# Mutating a minibinder against ADP-ribose pyrophosphatase

The target is ADP-ribose pyrophosphatase from Actinomycetota: MPFIETVASREIYRNPWMVLREDDIRRPDGTDGIYAVVDKPTYALVIPYDGERFRLVEQFRYPLAARRWEFPQGTAPDLTDLEPSALAERELREETGLRATSFEALGLLDVAPGMSSQRGWVFLATGISEGRADREHEEQDMRSAWFPRTDVEQMMRDAVITDAQSVAAYALFLLRGL

The starting minibinder is: GESPEELQTPQGRQLQANARAQIPFLQKAVAYTERLLRRMRKEGGDPDTIESSELLLEHAQDRIADARQ

Modelled complex:
């Protein structure tokens, strides 16, 4: 028996990227409550590392109405059975044009567990090679660049990088002792 | 920056206050990056690092300007 039981579940809203549900719950002491949950596909975040530098992307974050530098990351809602490492390879290629010979899972992170069931894989990508940039199809606002390790750490220290998943992923990278 | 209409709501005011509170951090990013660029341009730095430093500087300056609106 789960610690908090789901008594009933209602879909409130759905689009291609998320489902908002509201559940009637029962707590262990027998009291009733409600809980709103956003269900989203698992995503992958990639740390592209060439032994000295990291590849970051800058993109517009609509909910923040602002641009942010982050590690490449994303979901594939139309490919729900894609293996996490294959998702990571796809996101790296699509956002940066890079290829990698190795994708090593560093961990699985809870994204926002107080409101969402979504989890995100963190991969270290090494053996980097540059693929062809498709600038003729650039309707994306993304830019990408290589940053030395010391610059990435300074960007986090000085609030240039404020994406929580990127900061957490970098912590996992550091724990590898590389 | 927040629009005048957004600043009429508590959430909009909080977002603007948060953005302004980050200015001292971003000013450190600007100072660090300007020092690095001056050194690399004077002494001959790696072109890729110069380019990424220019992108970083632009980003930090834009965020400061936007927060001050």
């Amino acid at each position: 028996m789960p610690f908090i039981e789901t008594v009933a579940s209602r879909e409130i809203y759905r689009n291609p990227w998320m489902v908002l549900r509201e559940d009637d719950i029962r707590r262990p002491d027998g009291t009733d409550g409600i809980y709103a949950v956003v269900d989203k596909p698992t995503y992958a975040l990639v740390i592209p590392y060439d032994g000295e530098r990291f590849r970051l992307v800058e993109q517009f974050r609509y909910p923040l109405a602002a641009r942010r530098w982050e590690f490449p990351q994303g979901t594939a809602p139309d490919l729900t059975d894609l293996e996490p490492s294959a998702l990571a390879e796809r996101e790296l290629r699509e956002e940066t044009g890079l290829r990698a010979t190795s994708f090593e899972a560093l961990g699985l992170l809870d994204v926002a567990p107080g409101m969402s069931s979504q989890r995100g894989w963190v991969f270290l990508a090494t053996g980097i090679s540059e693929g062809r940039a498709d600038r003729e199809h650039e309707e994306q606002d993304m830019r990408s660049a290589w940053f030395p390790r010391t610059d990435v750490e300074q960007m986090m220290r000085d609030a240039v990088i404020t994406d929580a998943q990127s900061v957490a992923a970098y912590a996992l990278f550091l724990l590898r002792g590389l | 920056g927040e629009s005048p209409e957004e600043l009429q709501t508590p959430q909009g005011r909080q977002l603007q206050a948060n953005a302004r509170a980050q200015i001292p951090f971003l000013q450190k990013a600007v100072a660090y990056t300007e020092r690095l660029l001056r050194r690399m341009r004077k002494e001959g730095g790696d072109p890729d690092t110069i380019e990424s430093s220019e992108l970083l500087l632009e980003h930090a300056q834009d965020r400061i300007a936007d927060a001050r609106q």

All structures and effects on binding here come from a prediction model, so they are presumably sensible guesses, but nothing has been measured.

## Round 1: L55A

The first mutation trims Leu55, in the binder's third helix, to alanine. The starting design cannot be placed reliably on the target, so the leucine's partners are unknown.

The variant is a poorer predicted binder and is dropped. Its placement is also uncertain, leaving no contacts to explain the result.

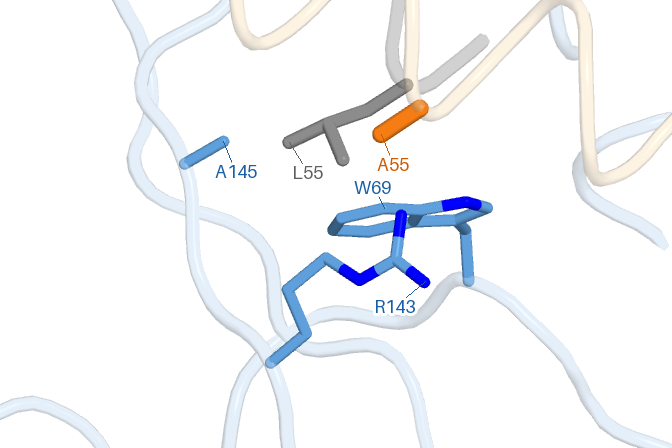
L55A near the target's Trp69, Arg143 and Ala145, with the old side chain in gray, the new one in orange and target residues in blue. Only one of the repeated predictions is pictured each time, with dashes for its possible hydrogen bonds; the text goes by what most predictions agree on, which may be fewer bonds.

## Round 2: T9I, A17E and Y32F

Thr9, in a binder loop, becomes isoleucine, while Ala17 and Tyr32 in the second helix become glutamate and phenylalanine. None has a known partner in the starting design.

This combination is predicted to bind more weakly, so the start remains the best design so far. There is still no dependable picture of the complex, and no way to blame one mutation.

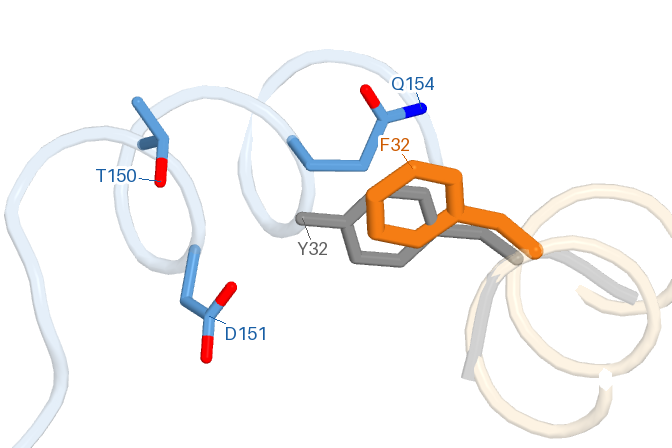
Y32F beside the target's Thr150, Asp151 and Gln154.

## Round 3: Q11Y

Tyrosine replaces Gln11, early in the binder's second helix. The glutamine's contacts are likewise unknown.

The result is a better predicted binder, and Q11Y is carried forward. The binder now has a clear position on the target, yet Tyr11 makes no consistent contact with it. The benefit may be indirect, perhaps through the binder's own fold.

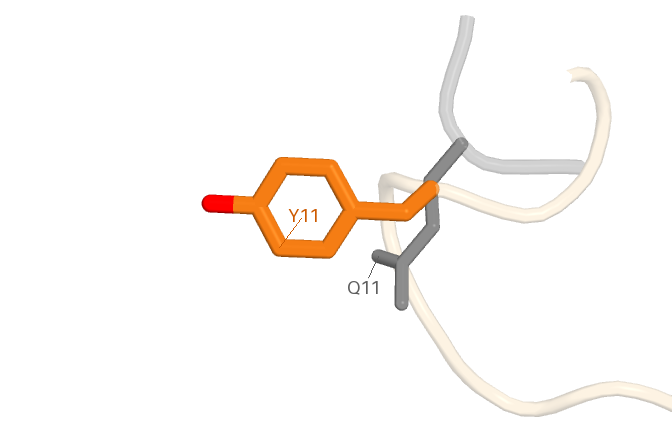
Q11Y, with no target residue near enough to be drawn.

## Round 4: E2K, T49K and L56F

Lysines replace the binder's Glu2, a loop residue grazing target Ala65 and Ala66, and Thr49, which rests on target Pro148 from the third helix. Further along that helix, Leu56, packed against target Met155 and Val160, becomes phenylalanine.

Predicted binding is far weaker, and all three are discarded. The binder no longer settles in a definite place. A charge beside the proline or a bulky ring in the leucine's space could be responsible, but the effects cannot be separated.

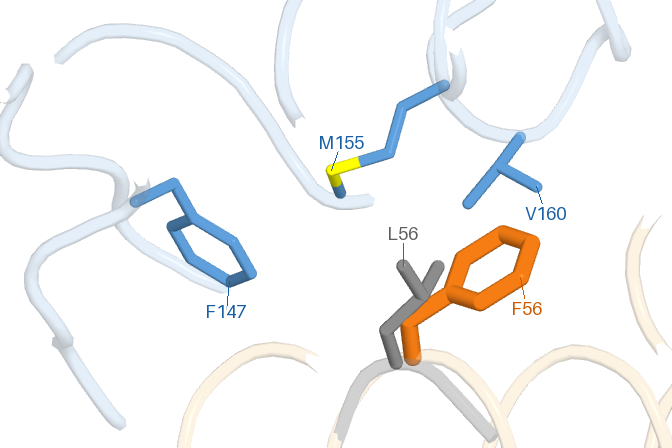
L56F with the target's Phe147, Met155 and Val160.

## Round 5: E58Q

The binder's Glu58, in the third helix, forms a salt bridge with target Arg143. Glutamine keeps its shape and removes its charge.

The variant is predicted to bind about as tightly as the best design so far and is not kept. Gln58 has no lasting partner on the target, which suggests that the bridge adds little, as is common for charge pairs exposed to water.

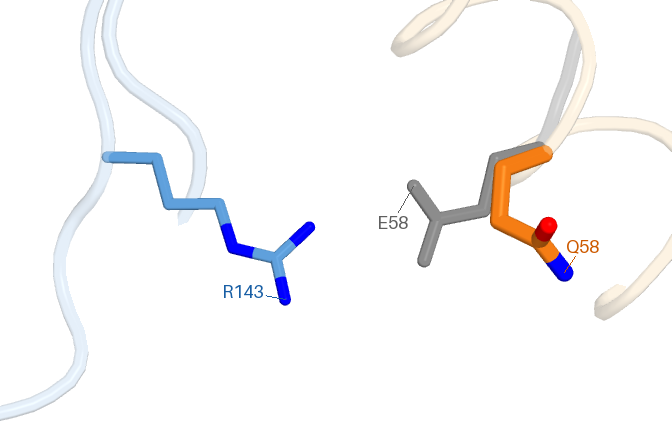
E58Q and the target's Arg143.

## Round 6: L7F

Leu7, in the binder's first helix, lies against target Leu64. Here it becomes the larger, aromatic phenylalanine.

Predicted binding is essentially unchanged, so Leu7 stays. Phe7 makes no steady contact, while the binder's His59 gains one with target Arg67. The changes may offset each other, or neither may matter much.

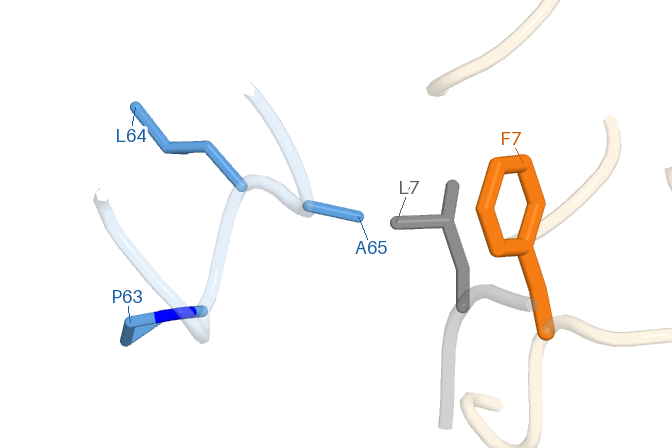
L7F near the target's Pro63, Leu64 and Ala65.

## Round 7: H59Y

His59, in the binder's third helix, hydrogen-bonds to the target's Glu58 and packs against its Arg68 and Trp69. The mutation swaps in tyrosine.

This makes a poorer predicted binder, and histidine is retained. The variant has no reliable placement. Tyrosine can also donate a hydrogen bond, but it reaches further and may not fit the same geometry.

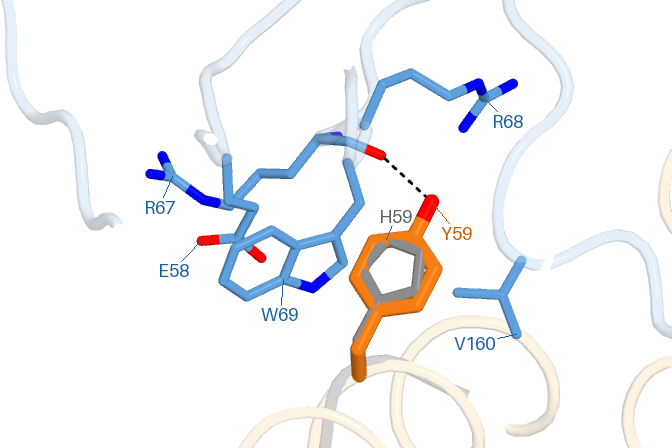
H59Y among the target's Glu58, Arg67, Arg68, Trp69 and Val160.

## Round 8: S52G

Ser52, in the binder's third helix, hydrogen-bonds to the backbone of target Trp146 and leans on target Phe147. Glycine removes the side chain altogether.

The variant is predicted to bind more tightly and becomes the best design so far. Gly52 only brushes target Ala145, Trp146 and Phe147, but contacts appear elsewhere: binder Gln22 meets target Ala159, binder Asp46 forms a salt bridge with target Arg53, and binder Asp48 rests on target Trp146. Glycine usually destabilizes a helix, but here it may let the two surfaces sit closer together.

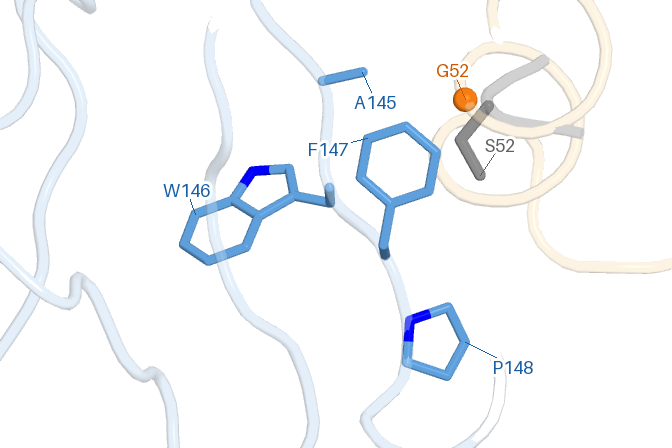
S52G facing the target's Ala145, Trp146, Phe147 and Pro148.

## Round 9: L55D

In the best design so far, Leu55 of the third helix packs against target Trp69 and Arg143. It now becomes aspartate, which is shorter and negatively charged.

A far poorer predicted binder results, with no trustworthy position on the target, so leucine stays. Aspartate could in principle pair with the arginine, but it offers little nonpolar surface to the tryptophan. Together with the alanine in round 1, this suggests that the site needs a sizeable hydrophobic side chain.

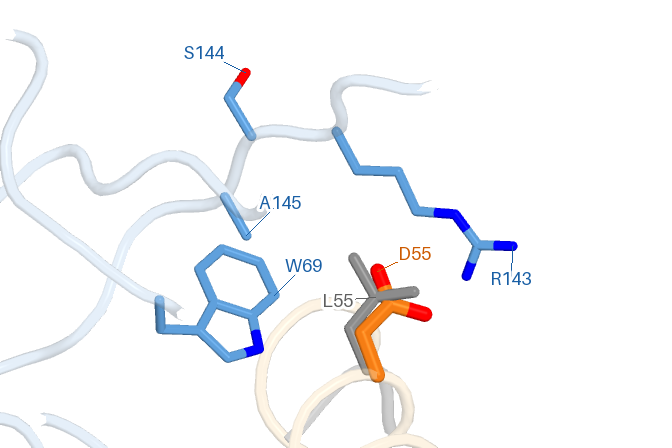
L55D laid onto the earlier design's pose, near the target's Trp69, Arg143, Ser144 and Ala145.

## Round 10: G1S, Y32F and H59D

The binder's terminal Gly1, which skims target Leu64 and Ala65, becomes serine. Tyr32 in the second helix, which hydrogen-bonds to target Asp151 and packs against it and Gln154, loses its hydroxyl. Binder His59, still engaging target Glu58, Arg68 and Trp69, becomes aspartate.

The trio is predicted to bind far more weakly and is set aside. No clear complex emerges. Asp59 might repel the target's Glu58, and Phe32 cannot make the tyrosine's hydrogen bond, though neither mutation is tested alone.

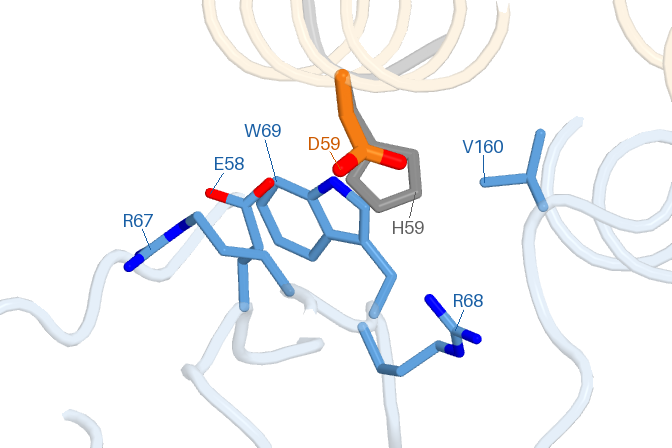
H59D overlaid on the earlier design's pose, with the target's Glu58, Arg67, Arg68, Trp69 and Val160.

## Round 11: L26W

Leu26, in the binder's second helix, sits against target Val160. Tryptophan keeps the position hydrophobic and makes it much larger.

The variant is a much poorer predicted binder and is not carried forward. Its position on the target becomes uncertain, plausibly because the double ring crowds the interface or the binder's own helices.

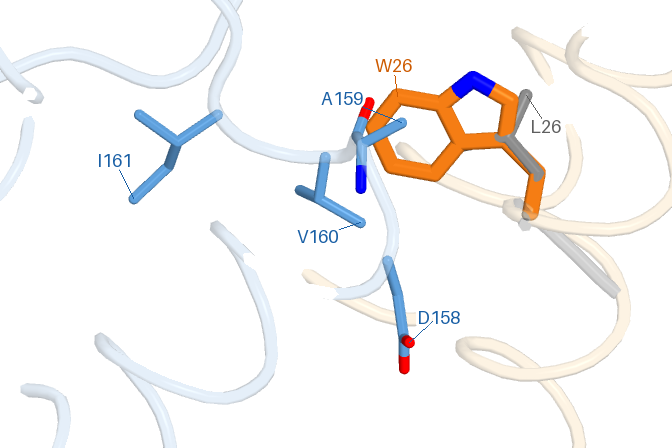
L26W laid onto the earlier design's pose, beside the target's Asp158, Ala159, Val160 and Ile161.

## Round 12: L36K

Later in the binder's second helix, Leu36 makes only glancing contact with target Asp151. Lysine takes its place.

Predicted binding tightens, and L36K joins the best design so far. Lys36 lies along target Asp151 and forms a salt bridge with it. The likely gain comes from giving an acidic residue a positive partner in place of a nonpolar neighbor.

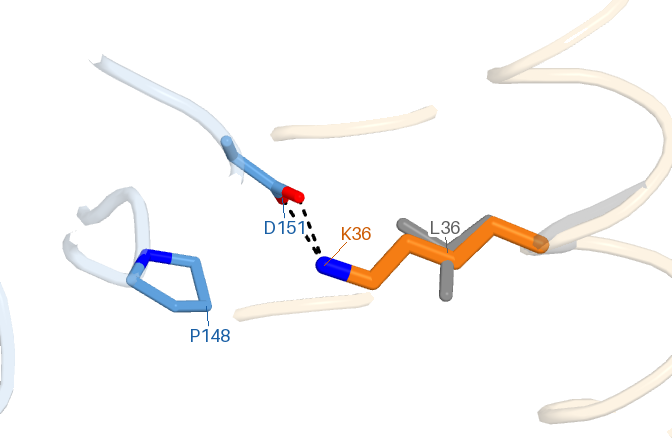
L36K with the target's Pro148 and Asp151.

## Round 13: G52F

Gly52, in the binder's third helix, lightly touches target Ala145, Trp146 and Phe147. This mutation puts a phenylalanine ring there.

The design is predicted to bind far more weakly, so glycine remains. The variant cannot be positioned with confidence. With glycine ahead of serine and phenylalanine far behind glycine, the simplest reading is that the helix passes too close to the target to leave room for bulk.

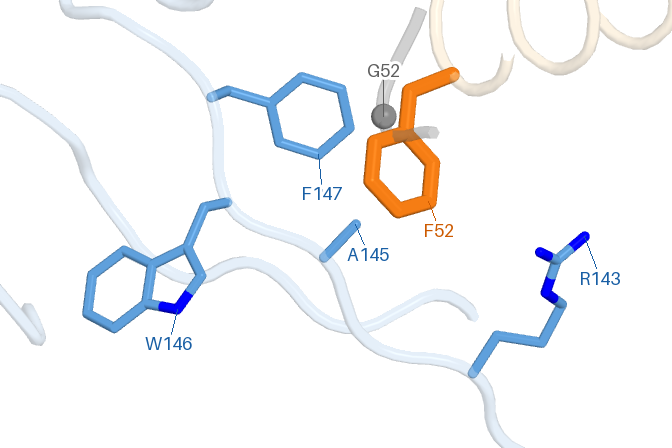
G52F overlaid on the earlier design's pose, near the target's Arg143, Ala145, Trp146 and Phe147.

## Round 14: E2L, K28R and T49I

The binder's loop residue Glu2, which now touches target Ala66 and forms a salt bridge with target Arg68, becomes leucine. Lys28 in the second helix, just reaching target Asp158, becomes arginine. Thr49 in the third helix, resting on target Pro148, becomes isoleucine.

Together they give a better predicted binder, and all three are kept. Leu2 packs against target Ala65, Arg28 forms a salt bridge with target Asp158, and Ile49 spreads across target Arg53, Trp146, Phe147 and Pro148. Binder Leu26 loses its contact with target Val160. Broader hydrophobic packing and the new charge pair are both plausible contributors, but no single mutation can take the credit.

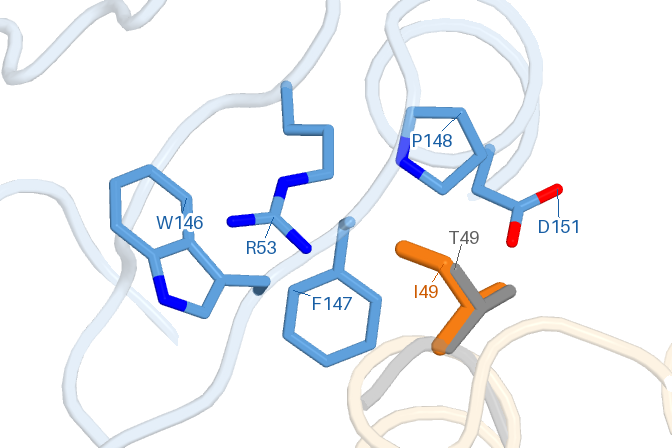
T49I among the target's Arg53, Trp146, Phe147, Pro148 and Asp151.

## Round 15: F25I

Phe25, in the binder's second helix, covers target Asp158 and Ala159. It is changed to the smaller, branched isoleucine.

This variant is predicted to bind more weakly, and Phe25 stays. Ile25 reaches only Asp158, and binder Gln22 also loses touch with target Ala159. The flat ring probably spans this stretch better.

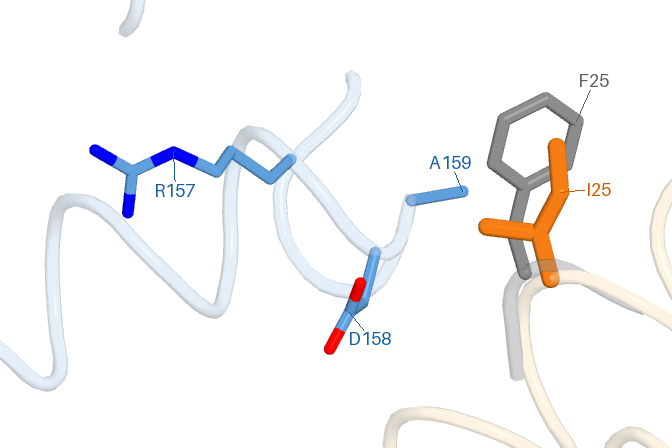
F25I next to the target's Arg157, Asp158 and Ala159.

## The best design overall

The design from round 14 carries E2L, Q11Y, K28R, L36K, T49I and S52G. It is a far better predicted binder than the start, with a confidently modelled interface.

Its sequence is: GLSPEELQTPYGRQLQANARAQIPFLQRAVAYTERKLRRMRKEGGDPDIIEGSELLLEHAQDRIADARQ

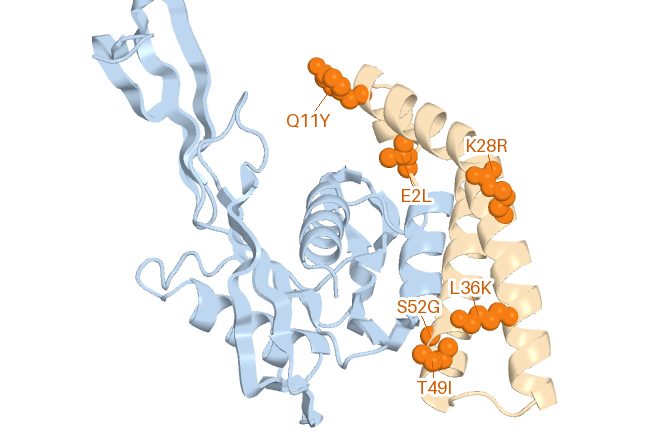
The whole final complex, with the target in pale blue, the binder in pale orange and side chains that differ from the start as orange spheres.

## What this target wants from a binder

The predictions favor an interface carried by the binder's second and third helices. The third supplies hydrophobic side chains: Ile49 against target Trp146, Phe147 and Pro148, Leu55 against target Trp69, and Leu56 against target Phe147, Met155 and Val160. Among them, position 52 does best as glycine. Polar contacts flank this patch, with binder Asp46 and Asp48 pairing with target Arg53, and binder His59 hydrogen-bonding to target Glu58.

On the second helix, the favored design answers the target's acidic residues with positive charges and a hydrogen-bond donor: Lys36 and Tyr32 for target Asp151, and Arg28 for target Asp158. The predictions also prefer an aromatic ring at binder position 25 and, for reasons the contacts do not reveal, tyrosine at 11.

They argue against large rings at binder positions 26 and 52, a small or acidic residue at 55, and replacing His59 with tyrosine or, less certainly, aspartate.